# Reading a nanobody interface through its substitutions

The target is a Peptidase S74 domain-containing protein from Streptomyces, possibly just one domain of it.

Target sequence: MPEPLTDEYLRETQQIISAVPAGPWDPIPNDYGTPDAVGPISFLETASDEYQMPVIAFVGHAREALPRYVGEVSRQRAQIRALEHRVRQLEQPKDGDRRDC

Starting nanobody, numbered sequentially along the chain: QVQLQESGGGLVQPGGSLRLSCAASGSISSILAMGWYRQTPGNQRELVATITRGGWTRYADSLKGRFTISRENAENTVYLQMNSLKPEDTAIYYCKYIQQVGKFVYESYWGQGTQVTVSS

This is the structural model for those sequences.
């Protein structure tokens, strides 16, 4: 099983995102109007022609999606930590005054 | 259908500048790119520049640095700024509009062309 997403891994991923040009990474058409490039990639050719357009689309989508997933994962992890802290507080016995109802 | 209206062509002296405009109208949907091509008598149309919806550009190698393609936000209009014009830049300049009409299916539309003449 892959290791869970750690803060370190998320930071490494953000560093990779920050090192490349901002999105969106659009497909770039050749002289005939079909894409053969995407964003900062000036020419892209896959080993099998059938994967040419799907790979170009994947690269463009990943440029948009990866920062969004990293941000959402980070947000949810912070929310989980806050909820866990609140649960511990609610489970703490109160000091001092006790009254029986 | 998409209709393209070019403007800005004309006669200019060597070293001068021109700015071409192209506005797209009609059935505008999933734009991929707009661009400029040029043609001299007896030759095929050649790429000048393209710009994608998100602003990625491609230029013909021989024109890099002298010509700049741009587009206005929220407009289906592209511009070609042509500086340091030379007699060899004399051509008919055509606007091209490319849209995605299906998964990995693209359609191209051409303008009527605008004449650019560089001579003393």
């Amino acid at each position: 099983m892959p290791e869970p997403l750690t803060d370190e891994y998320l930071r490494e991923t953000q560093q990779i995102i920050s090192a490349v040009p901002a999105g969106p990474w659009d497909p770039i058409p050749n002289d005939y109007g079909t894409p053969d490039a995407v964003g900062p990639i000036s020419f892209l050719e896959t080993a099998s022609d059938e994967y040419q357009m799907p790979v170009i689309a994947f690269v463009g989508h990943a440029r948009e999606a990866l920062p969004r997933y990293v941000g959402e994962v980070s947000r949810q992890r912070a929310q989980i930590r806050a909820l866990e802290h609140r649960v511990r507080q609610l489970e703490q016995p109160k000091d001092g005054d006790r009254r029986d109802c | 259908q998409v209709q393209l209206q070019e403007s800005g062509g004309g006669l200019v002296q060597p070293g001068g500048s021109l700015r071409l405009s192209c506005a797209a109208s009609g059935s505008i949907s999933s734009i991929l790119a707009m661009g400029w091509y040029r043609q001299t008598p007896g030759n095929q149309r050649e790429l000048v520049a393209t710009i994608t919806r998100g602003g990625w550009t491609r230029y013909a190698d021989s024109l890099k640095g002298r010509f700049t393609i741009s587009r206005e936000n929220a407009e289906n209009t592209v511009y070609l700024q042509m500086n340091s014009l030379k007699p060899e830049d004399t051509a008919i300049y055509y606007c091209k509009y490319i849209q995605q009409v299906g998964k990995f299916v693209y359609e191209s539309y051409w303008g009527q062309g605008t004449q650019v003449t560089v001579s003393s």

All structures and binding outcomes here are computational predictions, and none has been measured.

## Trial 1: Lys96Asp + Ile98Val

In the binder's CDR3, Lys96 grazes target Asp31, Tyr32 and Gly33, while Ile98 packs against target Pro29. What follows from reversing one's charge and shortening the other?

Prediction: The pair is predicted to improve binding and becomes the current lead. Val98 still reaches Pro29, and Asp96 makes no steady contact. The contacts do not explain the gain.

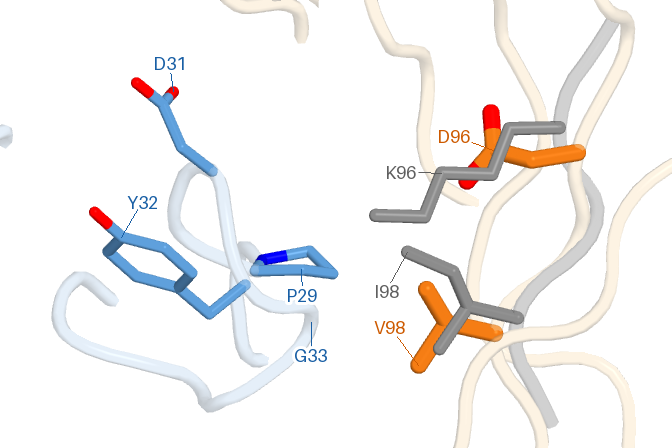
Lys96Asp + Ile98Val near target Pro29 and Asp31 to Gly33, with old side chains gray, new ones orange and target residues blue. The close-ups each come from a single predicted structure, whose polar contacts are dashed; some don't hold up in repeat predictions, and the text doesn't count them.

## Trial 2: Gly54Pro + Phe104Leu

Gly54 in CDR2 hydrogen-bonds through its backbone to target Asp26, and Phe104 in CDR3 rests on target Met53 and Pro54. How do proline and leucine compare?

Prediction: They are predicted to impair binding severely, and no reliable pose emerges. Proline lacks a backbone NH and restricts the loop, while leucine offers less surface, so either could be responsible.

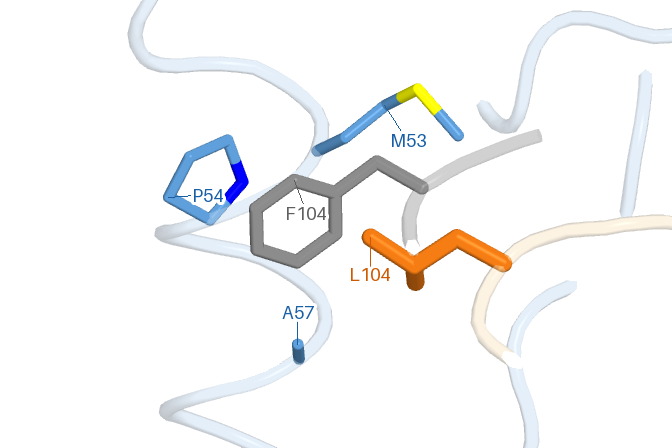
Phe104Leu beside target Met53, Pro54 and Ala57.

## Trial 3: Thr52Met + Phe104Leu

Thr52 in CDR2 hydrogen-bonds to target Asp26 and packs against it and Ile28. What if it becomes methionine while Phe104, on the target helix, again becomes leucine?

Prediction: Binding is predicted to be greatly impaired, with no dependable placement. Methionine may crowd the site, though Leu104 could explain both this result and the previous one.

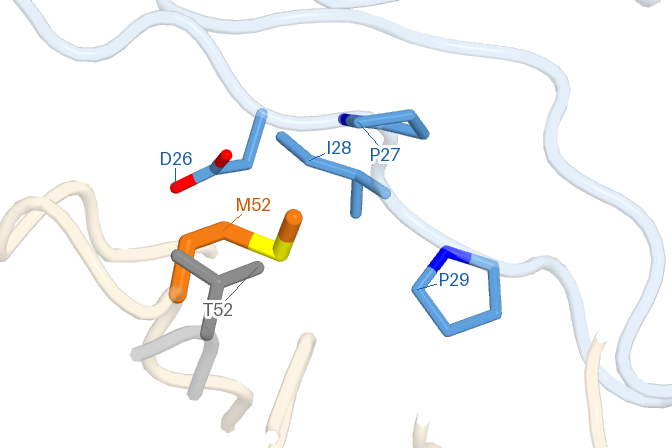
Thr52Met beside target Asp26 to Pro29.

## Trial 4: Thr52Gly + Trp56Tyr

Thr52 contacts target Asp26 and Ile28. So does Trp56 in CDR2, which also packs on target Gly39 and Pro40 and hydrogen-bonds to Pro24's backbone. What happens when both shrink?

Prediction: The substitutions are predicted to improve binding, and this design becomes the current lead. Gly52 only brushes Asp26 and Ile28. Tyr56 keeps Gly39 and Pro40, adds target Pro21 and Trp25, and hydrogen-bonds to Ala22's backbone.

Elsewhere, binder Arg53 gains packing on Pro24, Leu32 trades Pro29 for Asp26, and Ala33 loses its Pro29 packing. Binder Leu47 gains a backbone hydrogen bond to target Asp31 as Tyr37 loses its bond to that residue. Less bulk may let CDR2 settle differently, but neither substitution can be credited alone.

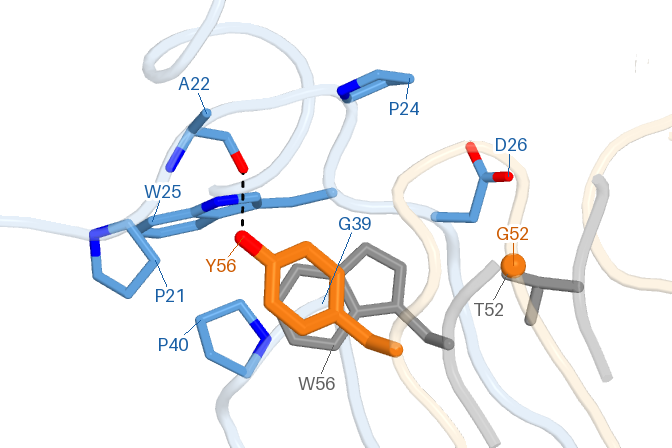
Thr52Gly + Trp56Tyr near target Pro21, Ala22, Trp25, Asp26, Gly39 and Pro40.

## Trial 5: Gly52Tyr + Val98Ile

Gly52 lies lightly against target Asp26 and Ile28, and Val98 meets target Pro29. What does extra bulk do here?

Prediction: It is predicted to impair binding sharply, leaving the pose uncertain. The starting design accommodates Ile98, so crowding by Tyr52 is the likelier cause.

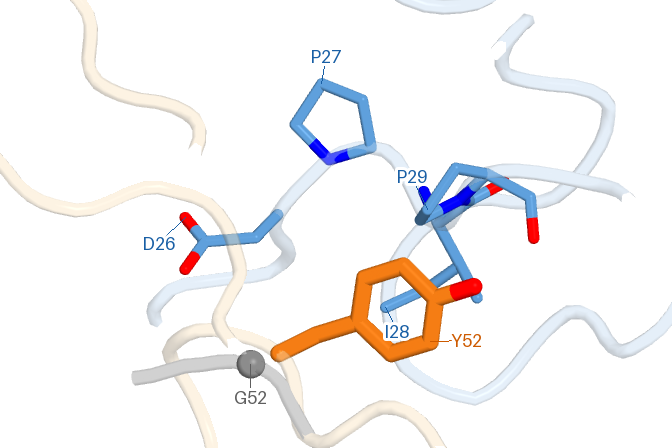
Gly52Tyr, overlaid on the earlier design's pose, beside target Asp26 to Pro29.

## Trial 6: Ala33His + Tyr106Val

Ala33 in CDR1 skims target Asp26 to Pro29, while Tyr106 in CDR3 packs against target Pro27, Pro35 and Ala57. What comes of adding one ring and removing another?

Prediction: The exchange is predicted to impair binding heavily, without a credible pose. Histidine may not fit, and valine probably cannot span tyrosine's partners.

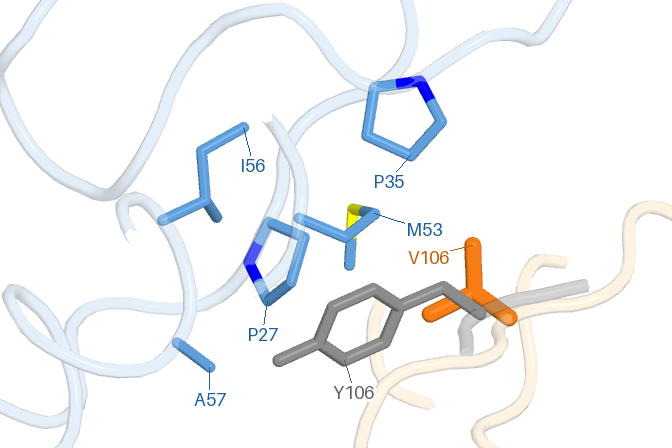
Tyr106Val among target Pro27, Pro35, Met53, Ile56 and Ala57.

## Trial 7: Thr50Val + Arg58Asn

In CDR2, Thr50 packs on target Pro29. Arg58 lies against target Ile28, hydrogen-bonds to the backbones of Pro29 and Ser42, and forms a salt bridge with Asp36. How do valine and asparagine fare?

Prediction: They are predicted to impair binding severely, and the pose is unresolved. Valine preserves threonine's shape, so suspicion falls mainly on losing arginine's reach and charge.

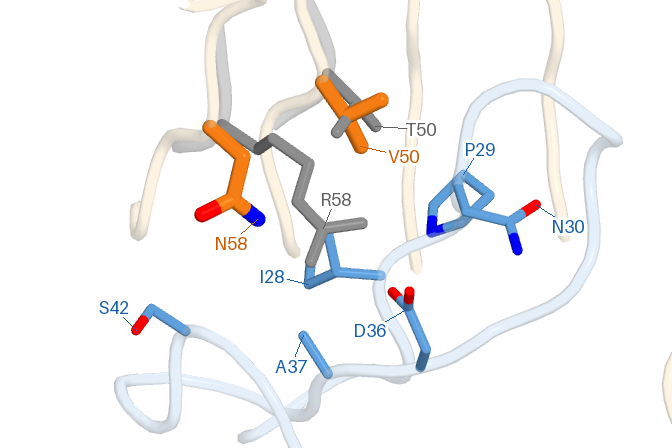
Thr50Val + Arg58Asn, overlaid on the earlier design's pose, near target Ile28, Pro29, Asp36 and Ser42.

## Trial 8: Phe104Tyr + Ser108Ile

Phe104 covers target Met53, Pro54 and Ala57. Ser108, also in CDR3, packs against target Gly33 and hydrogen-bonds to its backbone. What if a hydroxyl is gained at 104 and lost at 108?

Prediction: This is predicted to impair binding markedly. Tyr104 loses Met53, and Ile108 packs on Gly33 and Pro29 without the hydrogen bond. Binder Leu47's bond to Asp31 and Trp110's packing on Gly33 also disappear. The added packing apparently cannot offset these losses.

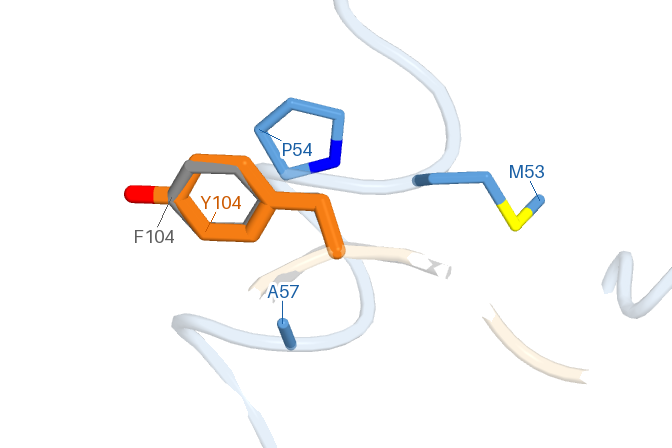
Phe104Tyr beside target Met53, Pro54 and Ala57.

## Trial 9: Leu32Phe + Phe104Thr

Leu32 in CDR1 packs against target Asp26 and Pro27, and Phe104 against the helix at Met53, Pro54 and Ala57. What if the phenyl ring moves from 104 to 32?

Prediction: Binding is predicted to be strongly impaired. Phe32 keeps leucine's partners, but Thr104 loses Met53. Binder Thr50 gains target Ile28, while Leu47 loses its bond to Asp31. Thinner coverage of the helix is a plausible cause.

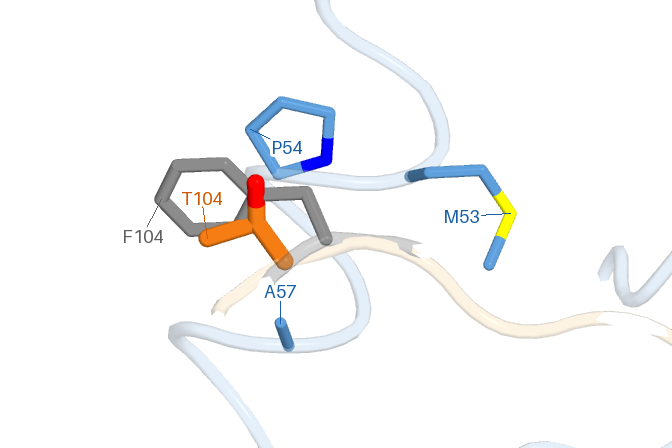
Phe104Thr beside target Met53, Pro54 and Ala57.

## Trial 10: Leu32Lys + Arg58Lys

Leu32 touches target Asp26 and Pro27, while Arg58 links target Ile28, Pro29, Asp36 and Ser42. How does lysine serve at both positions?

Prediction: It is predicted to impair binding, though less than in the other setbacks so far. Lys32 retains leucine's contacts, and Lys58 keeps arginine's except for the Ser42 hydrogen bond. Charge may preserve the Asp36 salt bridge, while arginine's broader tip reaches more partners.

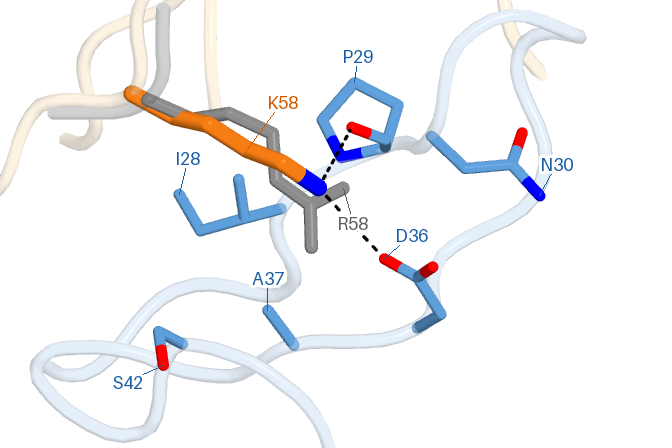
Arg58Lys near target Ile28, Pro29, Asp36 and Ser42.

## Trial 11: Gly54Ala + Tyr56Gly

Gly54 now just grazes target Pro24. Tyr56 contacts target Pro21, Ala22, Trp25, Gly39 and Pro40. What results from adding a methyl and deleting the ring?

Prediction: These changes are predicted to impair binding drastically, with no trustworthy pose. Losing tyrosine's broad contact probably matters, and alanine may also strain the turn.

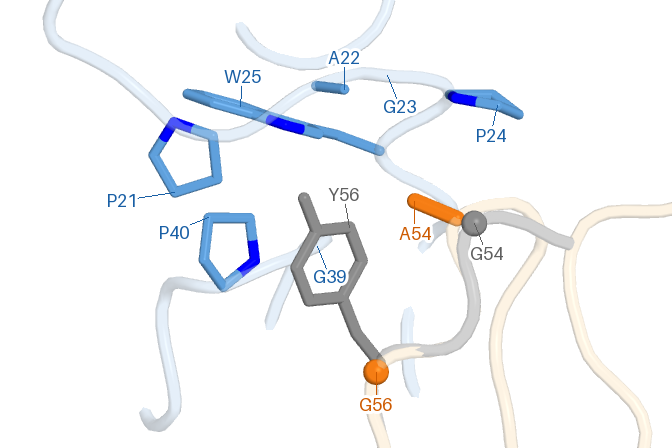
Gly54Ala + Tyr56Gly, overlaid on the earlier design's pose, near target Pro21 to Trp25, Gly39 and Pro40.

## Trial 12: Thr50Val + Arg58Asp

Thr50 sits on target Pro29, and Arg58 pairs with target Asp36. What does an acid at 58 do alongside valine at 50?

Prediction: The combination is predicted to impair binding greatly and yields no convincing pose. Asp58 would likely repel Asp36, although Val50's contribution remains unseparated.

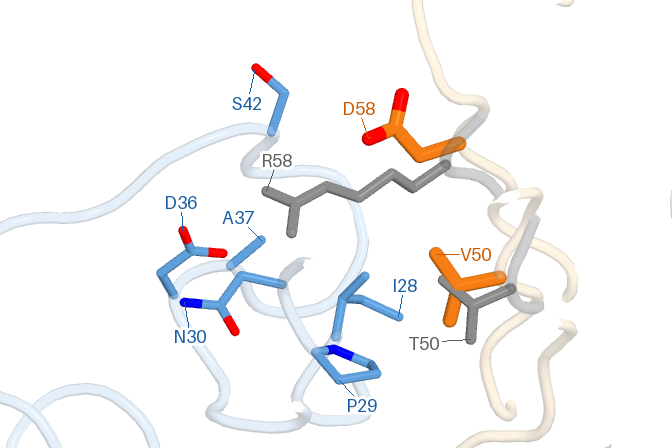
Thr50Val + Arg58Asp, overlaid on the earlier design's pose, near target Ile28, Pro29, Asp36 and Ser42.

## Trial 13: Arg58Phe + Phe104Ile

Arg58 combines packing on target Ile28 with polar bonds to Pro29, Asp36 and Ser42. Phe104 lies on the target helix. How do these two hydrophobic replacements compare?

Prediction: Binding is predicted to be severely impaired, with the placement unsettled. Phenylalanine cannot make arginine's polar bonds, and isoleucine may cover the helix less well.

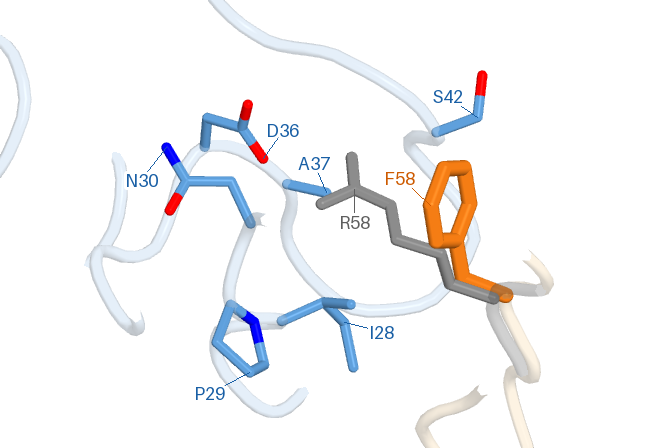
Arg58Phe, overlaid on the earlier design's pose, near target Ile28, Pro29, Asp36 and Ser42.

## Trial 14: Leu32Trp + Tyr106Lys

Leu32 and Tyr106 both touch target Pro27, with leucine also meeting Asp26 and tyrosine meeting Pro35 and Ala57. What do tryptophan and lysine bring?

Prediction: They are predicted to impair binding sharply, and no pose is well supported. Lysine brings charge to a nonpolar patch, and tryptophan may be too large.

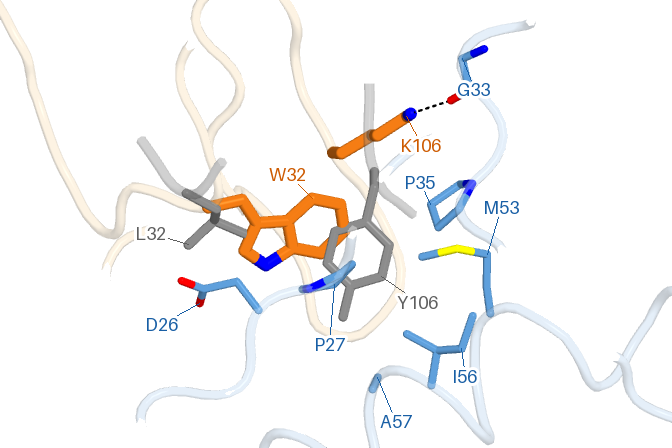
Leu32Trp + Tyr106Lys near target Asp26, Pro27, Pro35 and Ala57.

## Trial 15: Ala33Ile + Tyr106Gln

Ala33 brushes target Asp26 to Pro29, and Tyr106 spans target Pro27, Pro35 and Ala57. What about a branched side chain at 33 and an amide at 106?

Prediction: This pairing is predicted to impair binding heavily, leaving no reliable model of the complex. Isoleucine may crowd the target strand, while glutamine lacks a ring to lay against the prolines.

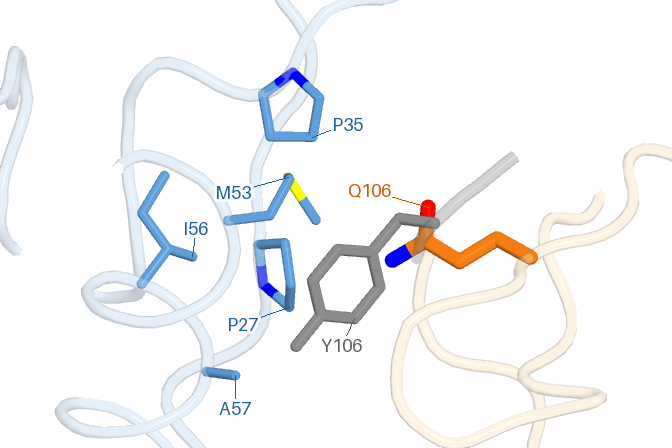
Tyr106Gln among target Pro27, Pro35, Met53, Ile56 and Ala57.

## Trial 16: Thr50Gly + Tyr106Met

Thr50 contacts target Pro29, and Tyr106 contacts target Pro27, Pro35 and Ala57. What follows from glycine at 50 and a flexible hydrophobic chain at 106?

Prediction: Binding is predicted to be much impaired. Gly50 only skims target Ile28, and Met106 keeps Pro27 but trades Pro35 and Ala57 for Met53. Binder Arg58 gains target Asn30 but loses Ser42, and Ser108 loses Gly33. The altered packing seems to unsettle neighboring hydrogen bonds.

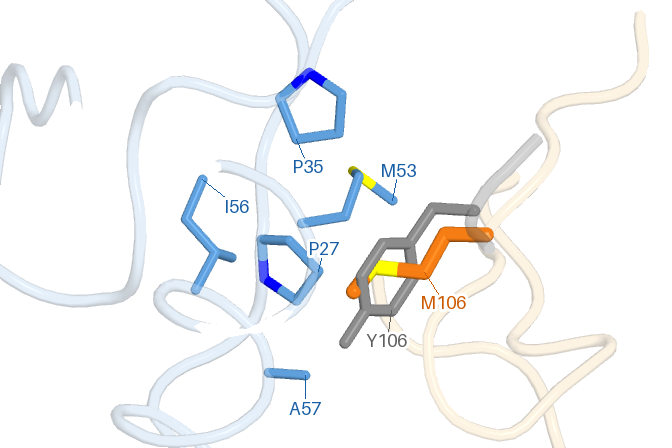
Tyr106Met among target Pro27, Pro35, Met53, Ile56 and Ala57.

## Trial 17: Leu32Thr + Gly54Tyr

Leu32 packs on target Asp26 and Pro27, while Gly54 lightly meets target Pro24. What if the first shrinks and the second grows?

Prediction: The substitutions are predicted to impair binding severely, without a dependable pose. Threonine may give up packing, and the CDR2 turn may need glycine's flexibility.

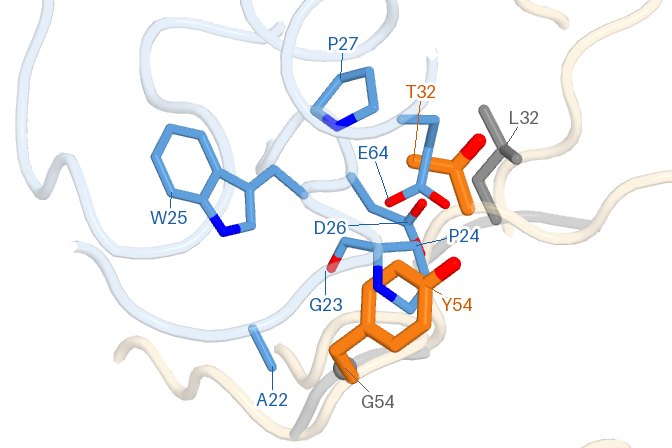
Leu32Thr + Gly54Tyr, overlaid on the earlier design's pose, near target Ala22 to Pro27 and Glu64.

## What the predictions favor

The best design comes from trial 4 and carries Thr52Gly + Trp56Tyr + Lys96Asp + Ile98Val. It is predicted to bind far better than the start, with moderate confidence in its interface.

Final sequence: QVQLQESGGGLVQPGGSLRLSCAASGSISSILAMGWYRQTPGNQRELVATIGRGGYTRYADSLKGRFTISRENAENTVYLQMNSLKPEDTAIYYCDYVQQVGKFVYESYWGQGTQVTVSS

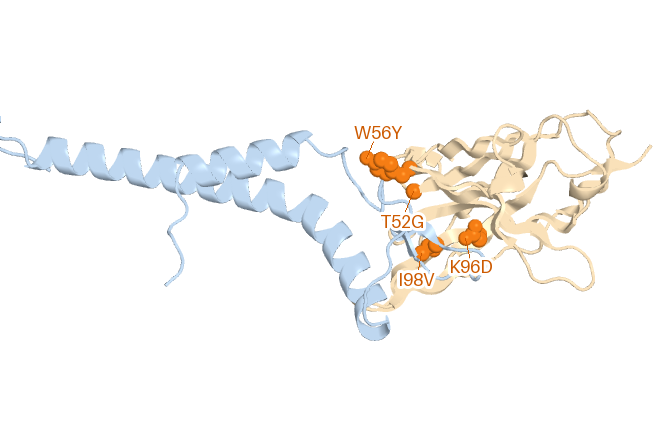
The final complex, with the target pale blue, the binder pale orange and side chains that differ from the start as orange spheres.

Because substitutions always come in pairs, each positional preference is an inference. The predictions favor aromatic rings on this proline-rich target: binder Tyr56 against Pro21, Trp25 and Pro40, Phe104 against Met53, Pro54 and Ala57, and Tyr106 against Pro27, Pro35 and Ala57. Binder Leu32, Thr50 and Val98 add compact packing on Pro27 or Pro29.

For polar contacts, the models favor binder Arg58, which pairs with target Asp36 and reaches the nearby backbone, and Ser108, which bonds to Gly33. In the final model, binder Arg53 also forms a salt bridge with target Asp26, while framework Tyr37, Leu47 and Trp110 engage the target loop from Asn30 to Gly33.

The predictions argue against bulk at binder positions 33 and 52, replacing Gly54, giving up Arg58's charge and reach, or removing the rings at 56, 104 and 106.